# Design review: a nanobody against ribosomal protein uL24

The starting design is a 117-residue nanobody, modelled against uL24, a protein of the bacterial large ribosomal subunit.

Target sequence: MMMKKENIKVPIKKGDTVEVIHGKDRGKRGKVLTVLRSDLKAVVEGINLVKKHTRATQENPQGGIITKESPMRISNLRLVCSRCNQLTKIKRSTVSDSEYRVRICKKCSEIIDKV

Starting nanobody: DVQLVESGGGVVQPGGSLRLSCVASGYTLRTAYNGWYRQAPGKEREKVAHILTISFIKYADSAKGRFTISRDESKNTVYLQMNSLRPEDTAAYYCRALVFANLRDYWGQGTLVTVSS

Structure prediction before any mutation:
Amino acid sequence: MMMKKENIKVPIKKGDTVEVIHGKDRGKRGKVLTVLRSDLKAVVEGINLVKKHTRATQENPQGGIITKESPMRISNLRLVCSRCNQLTKIKRSTVSDSEYRVRICKKCSEIIDKV
Amino acid sequence: DVQLVESGGGVVQPGGSLRLSCVASGYTLRTAYNGWYRQAPGKEREKVAHILTISFIKYADSAKGRFTISRDESKNTVYLQMNSLRPEDTAAYYCRALVFANLRDYWGQGTLVTVSS
């Protein structure tokens, strides 16, 4: 029996700060620009940069090289808590009497989400 | 151990003011959901106000515009400033904390507020 996709929650959101824990950019931090939930990947500012060659035009006859962030696996990323500035995992809780579900830092127990 | 100790209750005339204090120990206020609840005789306990962060505060309709919840992290204390009190505000007032480290609810013993002539 296949579980629903919503039972496998992605721990990071757009705007979070993350650190790369595996691969060529290990130890670098960046802001999450977008999350590709179906692929379990994220685009992180300044991380996993790739070069693309652009076509030559009359305005730029040599063309150009564009450096752009490429999606990378979320499993290679760790959340950096905005409160305690440590690498952390989250737990989630529904605040009583509220429809809000919040992300809580496992290290400092503070709410990570902007409220 | 988590403890919550309320104070500041008493007898006051209609239109008067009281400030309730809830001194917390065993956790820091930023790591919990804190709130004030009340229970009038013969009624169910009801939420008056809660504070999650300094930018996330919610009031019951009956409290809006008259009551202000706040906290002082240096004293580890949650406050309820109650203005323009009415007889229907007569109740036992309870401090509540949902502590994020263990996801448990904690309640104080309560402080009695009586609004009468």

Numbering runs sequentially along each chain, without an antibody scheme. All structures and binding effects described here are computed predictions, not laboratory measurements.

The nanobody sits against strands and loops near the target's C-terminus. In CDR1, R30 forms a salt bridge with target E110, T31 meets target S109, and Y33 lies against target V95. In CDR2, L52 contacts target V95 and I111, while F56 reaches target Y100 and V115. In CDR3, F100 and A101 make backbone hydrogen bonds to target K91, and F100 rests on target I104, S109 and I111.

## 1. Positions 55 and 100

Changing S to Y at position 55 and F to Y at position 100 is inferior to the start by the score. Binder S55 only grazes target V115, whereas F100 lies against target I104 and I111. Added bulk or a hydroxyl near nonpolar residues could be responsible, but the variant has no reliable pose to inspect.

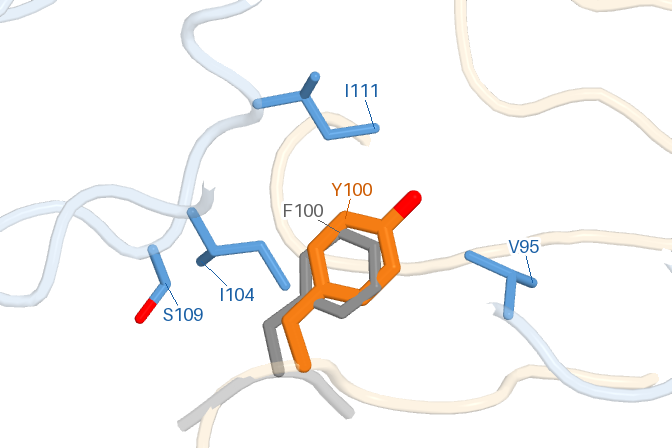
Binder F to Y at position 100, with the old side chain gray, the new one orange, and target V95, I104, S109 and I111 blue. Dashes in these pictures mark polar contacts in a single prediction; some don't hold up in repeat predictions, and the text doesn't count them.

## 2. Position 101

With A to P at position 101, the design is inferior by the score. Binder A101 makes a backbone hydrogen bond to target K91. Proline lacks an amide hydrogen and restricts the backbone, so it may disrupt that pairing, though the variant's placement is uncertain.

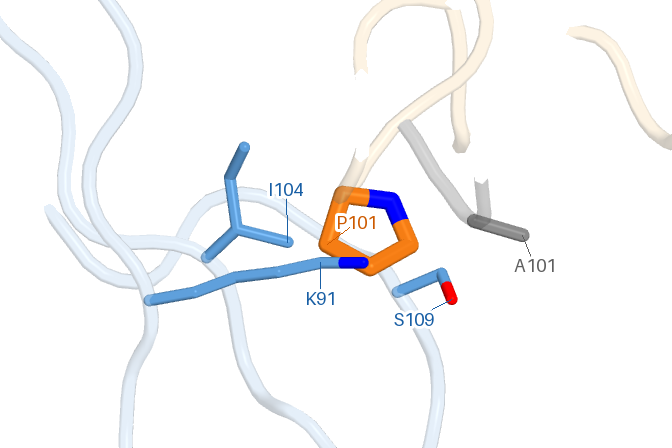
A to P at position 101, overlaid on the earlier pose with target K91, I104 and S109.

## 3. Position 30

R to H at position 30 is inferior by the score. Histidine is shorter than arginine and mostly uncharged, so it probably cannot sustain the salt bridge to target E110. No dependable pose emerges to confirm this.

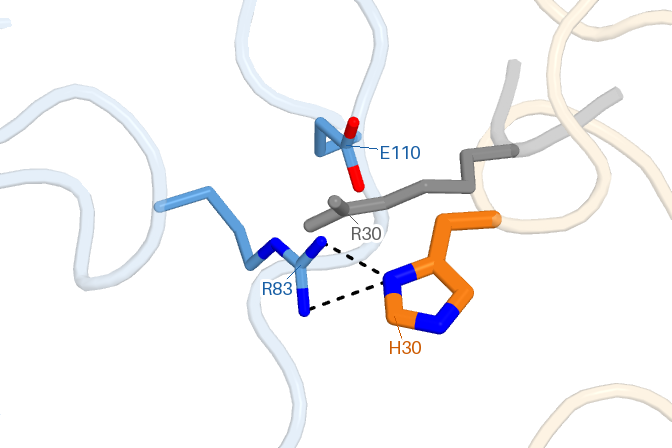
R to H at position 30, with target R83 and E110.

## 4. Position 58

The variant carrying K to F at position 58 is inferior by the score. Binder K58 has no consistent target contact, and the variant cannot be placed reliably, so contacts leave this result unexplained.

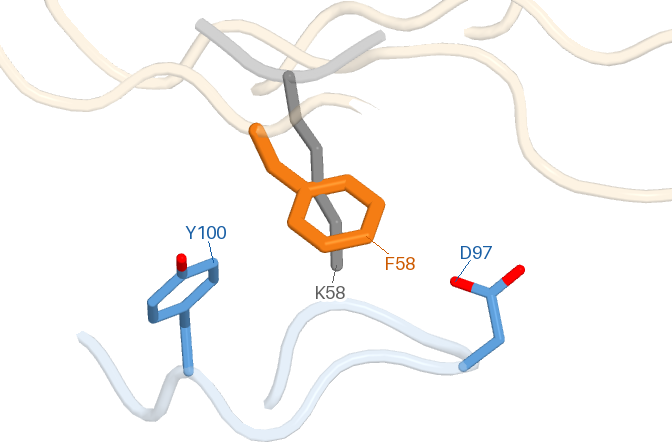
K to F at position 58, with target D97 and Y100.

## 5. Positions 30 and 31

Pairing R to N at position 30 with T to M at position 31 proves inferior by the score. The binder loses the charge that pairs with target E110 and lengthens the side chain beside target S109. The pose is uncertain and either edit could matter, though the result agrees with variant 3.

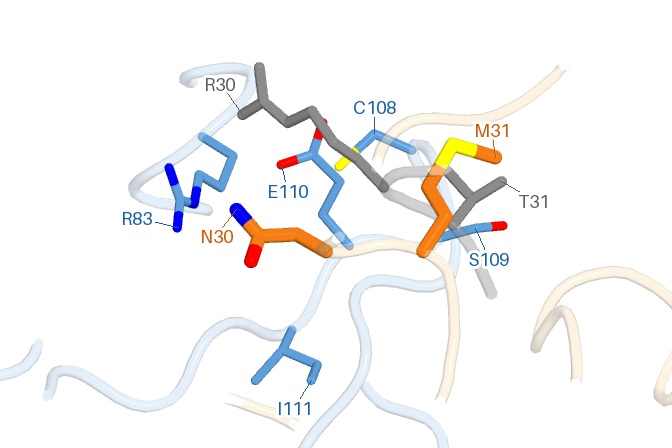
R to N at position 30 and T to M at position 31, with target C108, S109 and E110.

## 6. Positions 52 and 56

L to E at position 52, together with F to M at position 56, is inferior by the score. Binder L52 contacts target V95 and I111, nonpolar neighbours that would poorly accommodate a charge. However, the ring against target Y100 and V115 also goes, and no trustworthy pose clarifies either edit's role.

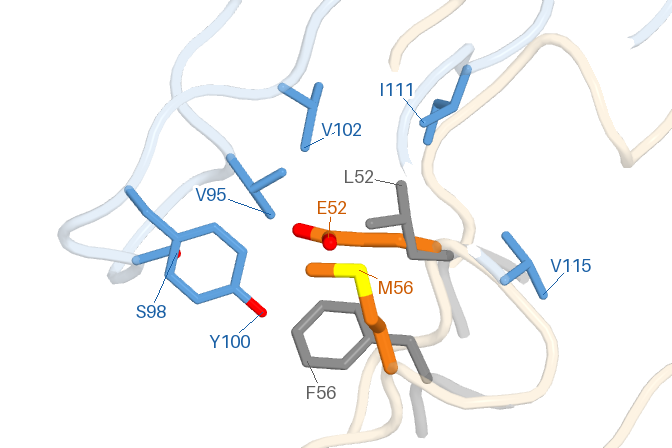
L to E at position 52 and F to M at position 56, with target V95, Y100, I111 and V115.

## 7. Position 56

F to A at position 56 is superior by the score. Binder F56 contacts target Y100 and V115, while alanine keeps only the V115 contact. The ring may have crowded this edge of the interface. This variant becomes the best design so far.

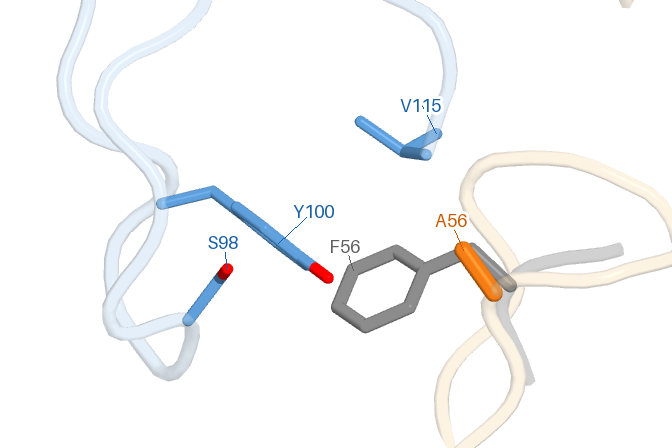
F to A at position 56, with target S98, Y100 and V115.

## 8. Positions 30 and 103

Against that design, R to M at position 30 plus L to P at position 103 is far inferior by the score. Methionine offers no charge to target E110, and proline constrains CDR3 where L103 brushes target S93 and I104. Both are plausible costs, but the pose is unresolved.

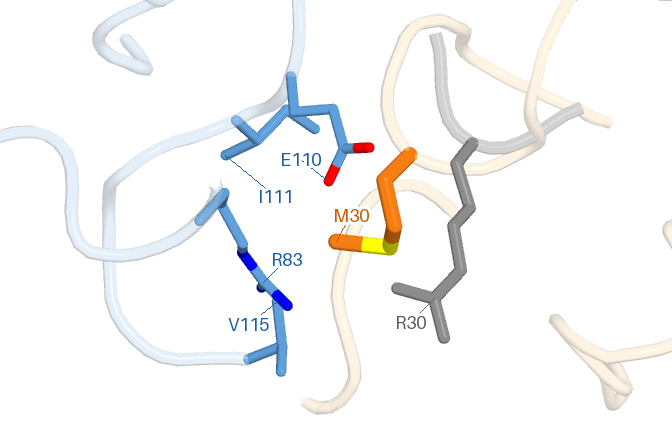
R to M at position 30, with target R83, E110 and I111.

## 9. Positions 98 and 100

L to P at position 98 and F to L at position 100 make the design far inferior by the score. Binder L98 has no regular target contact, but proline could distort CDR3, while leucine removes the ring lying on target I104 and I111. No convincing pose results.

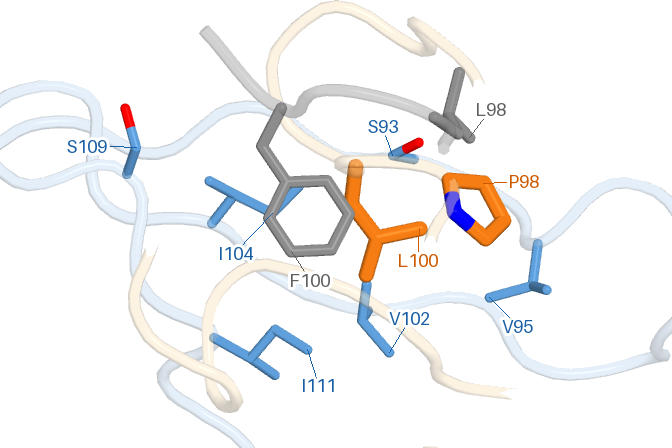
L to P at position 98 and F to L at position 100, with target V95, I104 and I111.

## 10. Positions 52 and 100

Combining L to V at position 52 with F to L at position 100 is far inferior by the score. Both binder residues contact target I111, and shrinking them together may leave it poorly covered. The variant's position on the target is uncertain, and neither edit is isolated.

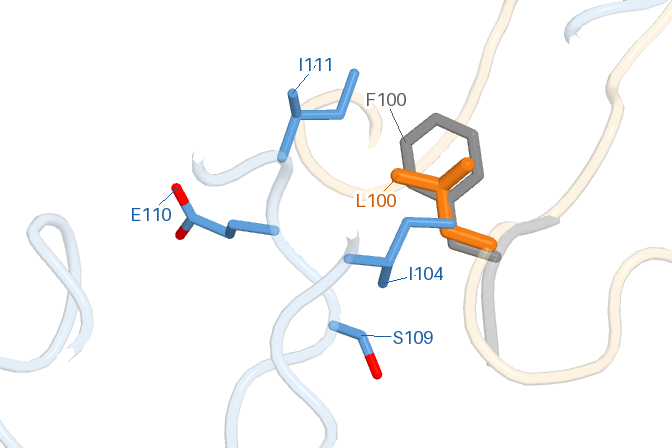
F to L at position 100, overlaid on the earlier pose with target I104, S109 and I111.

## 11. Positions 31 and 98

With T to K at position 31 and L to F at position 98, the design is superior by the score. Lysine keeps threonine's contact with target S109, reaches E110 and hydrogen-bonds to the C108 backbone. Phenylalanine meets target S93 and V95, where leucine made no lasting contact.

Elsewhere, binder Y33 gains target S98 and Y100, and binder K47 bonds to the target's D97 backbone. The longer reach of both side chains plausibly helps, though their contributions cannot be separated. Both edits carry forward.

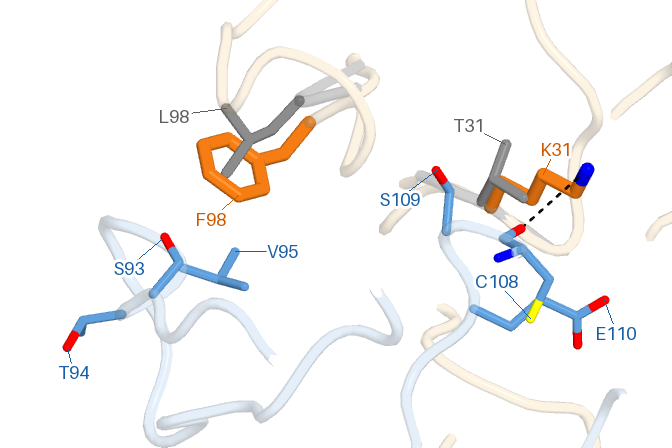
T to K at position 31 and L to F at position 98, with target S93, V95, C108, S109 and E110.

## 12. Positions 33 and 34

Y to F at position 33 with N to H at position 34 is superior by the score. The binder's ring at 33 contacts target V95, S98 and Y100 with or without its hydroxyl, and neither residue at 34 engages the target consistently. Contacts therefore do not explain the gain. Both edits join the best design so far.

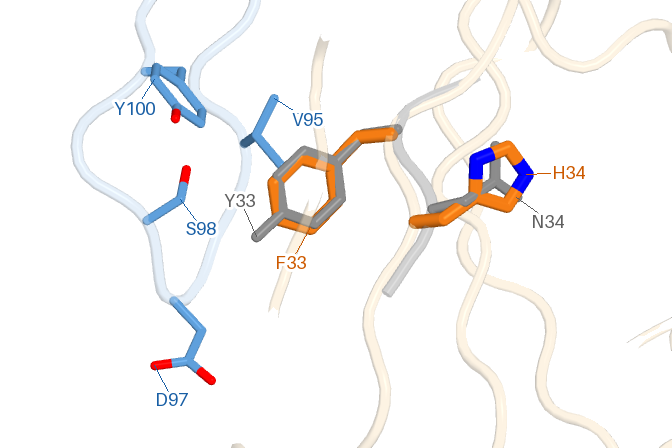
Y to F at position 33 and N to H at position 34, with target V95, S98 and Y100.

## 13. Position 100

On its own, F to S at position 100 is far inferior by the score. Serine still touches target I104 and I111, but a bond to the target's S109 backbone replaces the one to K91. Binder R30 loses its salt bridge with target E110 and approaches the similarly charged target R83. The large nonpolar ring seems to keep the surrounding interface aligned.

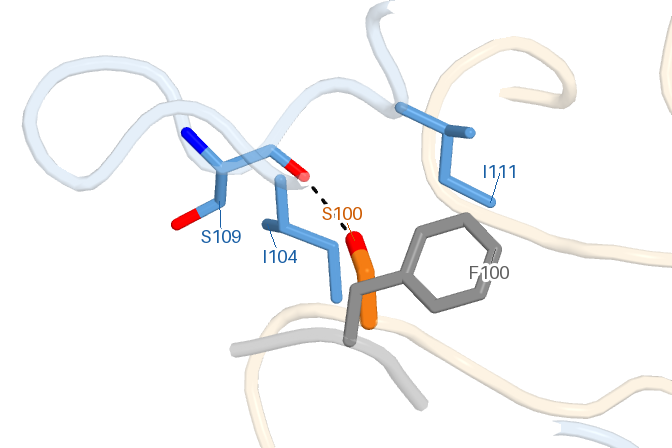
F to S at position 100, with target I104, S109 and I111.

## 14. Positions 52 and 58

The variant with L to Y at position 52 and K to N at position 58 is far inferior by the score. Tyrosine gains target V95 and a hydrogen bond to S98 but gives up I111, while asparagine loses lysine's faint contact with target E99. Binder Y37 and K47 lose interactions with target D97, suggesting that the pair displaces that target loop.

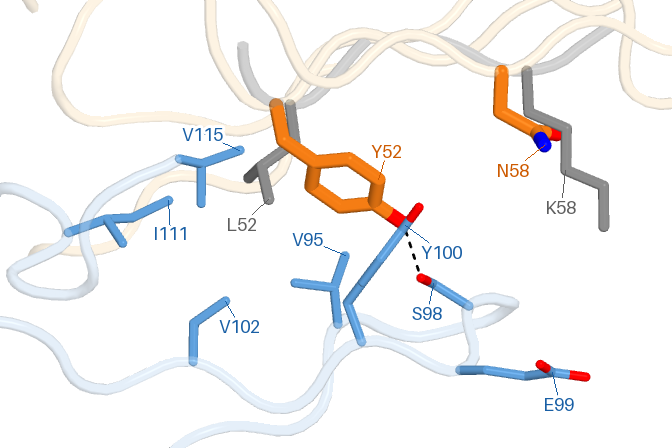
L to Y at position 52 and K to N at position 58, with target S98, E99, Y100 and I111.

## 15. Positions 52 and 56

L to I at position 52 and A to G at position 56 leave the design about level by the score. Isoleucine keeps target Y100 and I111 and adds V115, while glycine loses alanine's backbone bond to target Y100. The edits may be mild or may offset each other. Neither is kept.

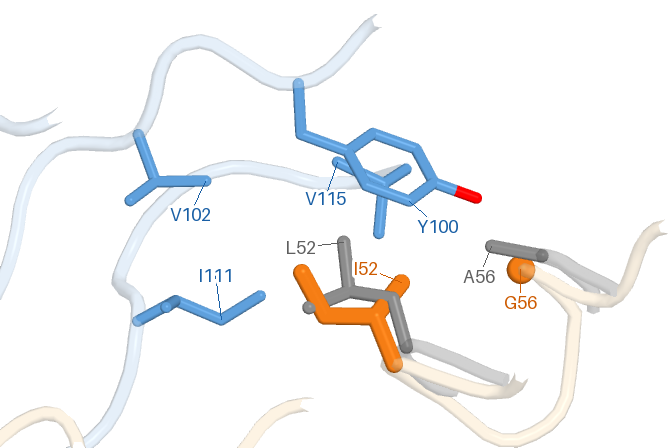
L to I at position 52 and A to G at position 56, with target Y100, I111 and V115.

## 16. Position 53

T to S at position 53 is roughly equivalent by the score. Serine stays against target V115 but lacks threonine's hydrogen bond to its backbone, so that bond appears dispensable. The best design so far keeps threonine.

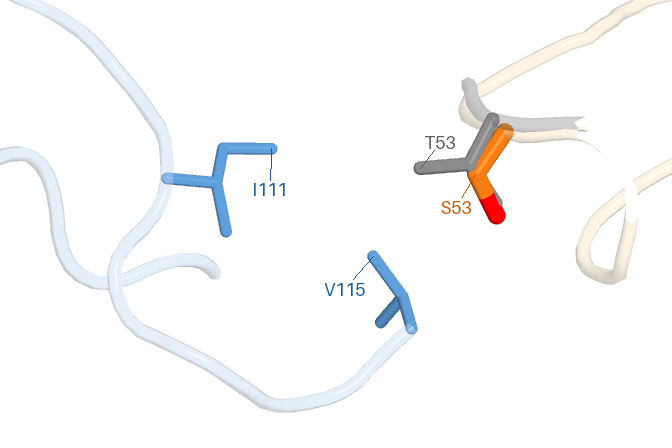
T to S at position 53, with target I111 and V115.

## 17. Positions 31 and 52

Together, K to H at position 31 and L to M at position 52 are far inferior by the score. Histidine hydrogen-bonds to target E110 and the C108 backbone, and methionine retains target Y100 and I111. Binder K47 loses packing against target D97, and T53 its bond to target V115. Variant 15 tolerates those same losses, so contacts do not account for the drop.

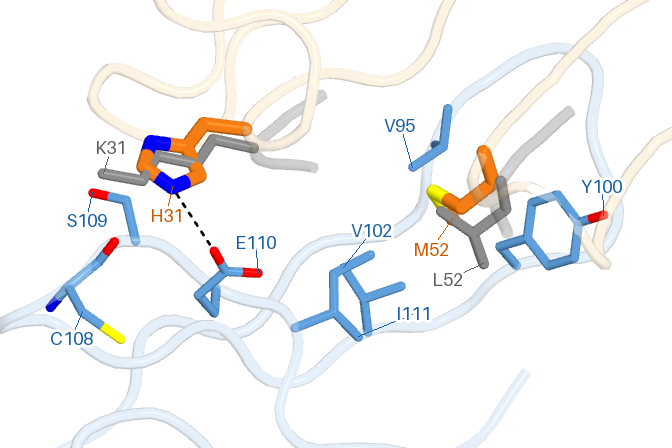
K to H at position 31 and L to M at position 52, with target Y100, C108, E110 and I111.

## 18. Positions 100 and 105

F to Y at position 100, this time with D to R at position 105, is inferior by the score. Tyrosine preserves phenylalanine's contacts and adds target S109, while arginine loses aspartate's light contact with target S96. Binder F33 and K47 gain target S96, but Y37 loses target D97. That rearrangement may be the cost, and either edit could cause it.

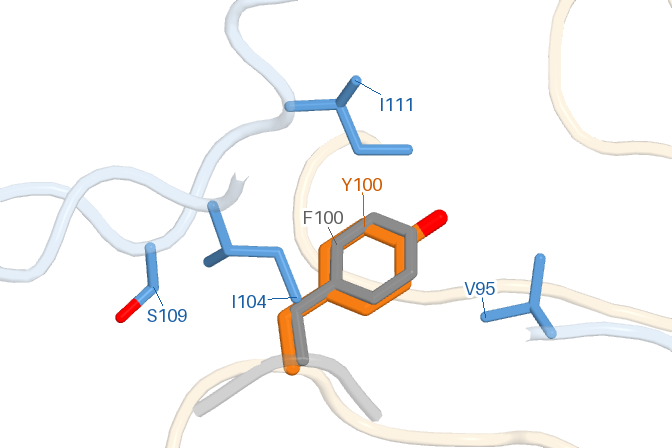
F to Y at position 100, with target V95, I104, S109 and I111.

## 19. Position 52

L to F at position 52 is inferior by the score. The ring keeps target Y100 and I111 and adds V102 and V115. Extra contact brings no benefit here, perhaps because a compact, branched side chain fits the space better.

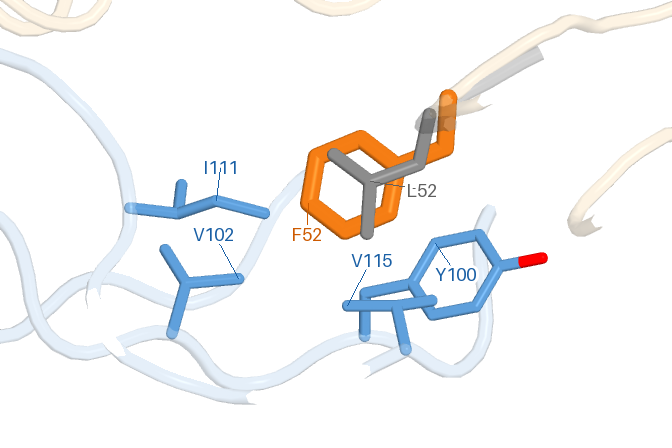
L to F at position 52, with target Y100, V102, I111 and V115.

## What this target wants from a binder

The best design overall is variant 12. It carries T to K at position 31, Y to F at position 33, N to H at position 34, F to A at position 56 and L to F at position 98. It is far superior to the start by the score, although its predicted interface is only moderately confident.

Final nanobody: DVQLVESGGGVVQPGGSLRLSCVASGYTLRKAFHGWYRQAPGKEREKVAHILTISAIKYADSAKGRFTISRDESKNTVYLQMNSLRPEDTAAYYCRAFVFANLRDYWGQGTLVTVSS

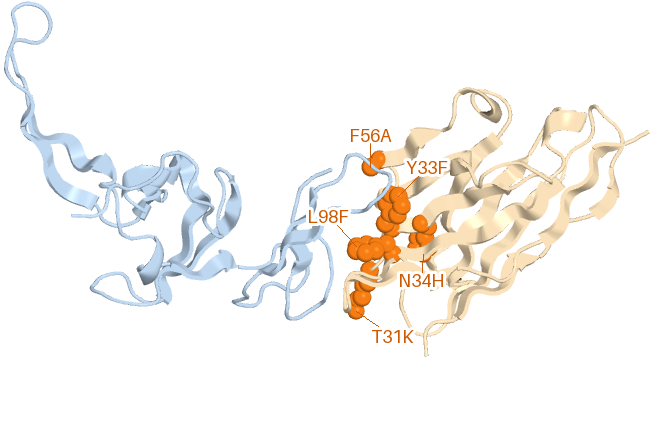
The final complex, with the target pale blue, the binder pale orange and side chains that differ from the start as orange spheres.

The predictions favor binder F100 over target I104 and I111, with the backbone at 100 and 101 bonded to target K91. They favor arginine at binder position 30, opposite target E110, and leucine or possibly isoleucine at 52, against target Y100 and I111. Alanine suits binder position 56 better than phenylalanine.

Binder K31 beside target S109 and E110, and F98 against target V95, are supported only as a pair, as are binder F33 and H34. Framework Y37 and K47 hold target D97 in the model, though neither is edited directly.

The predictions argue against proline at binder position 101, a small polar residue at 100, losing the arginine at 30, and aromatic rings at 52 or 56. Additional contacts alone do not ensure stronger predicted binding.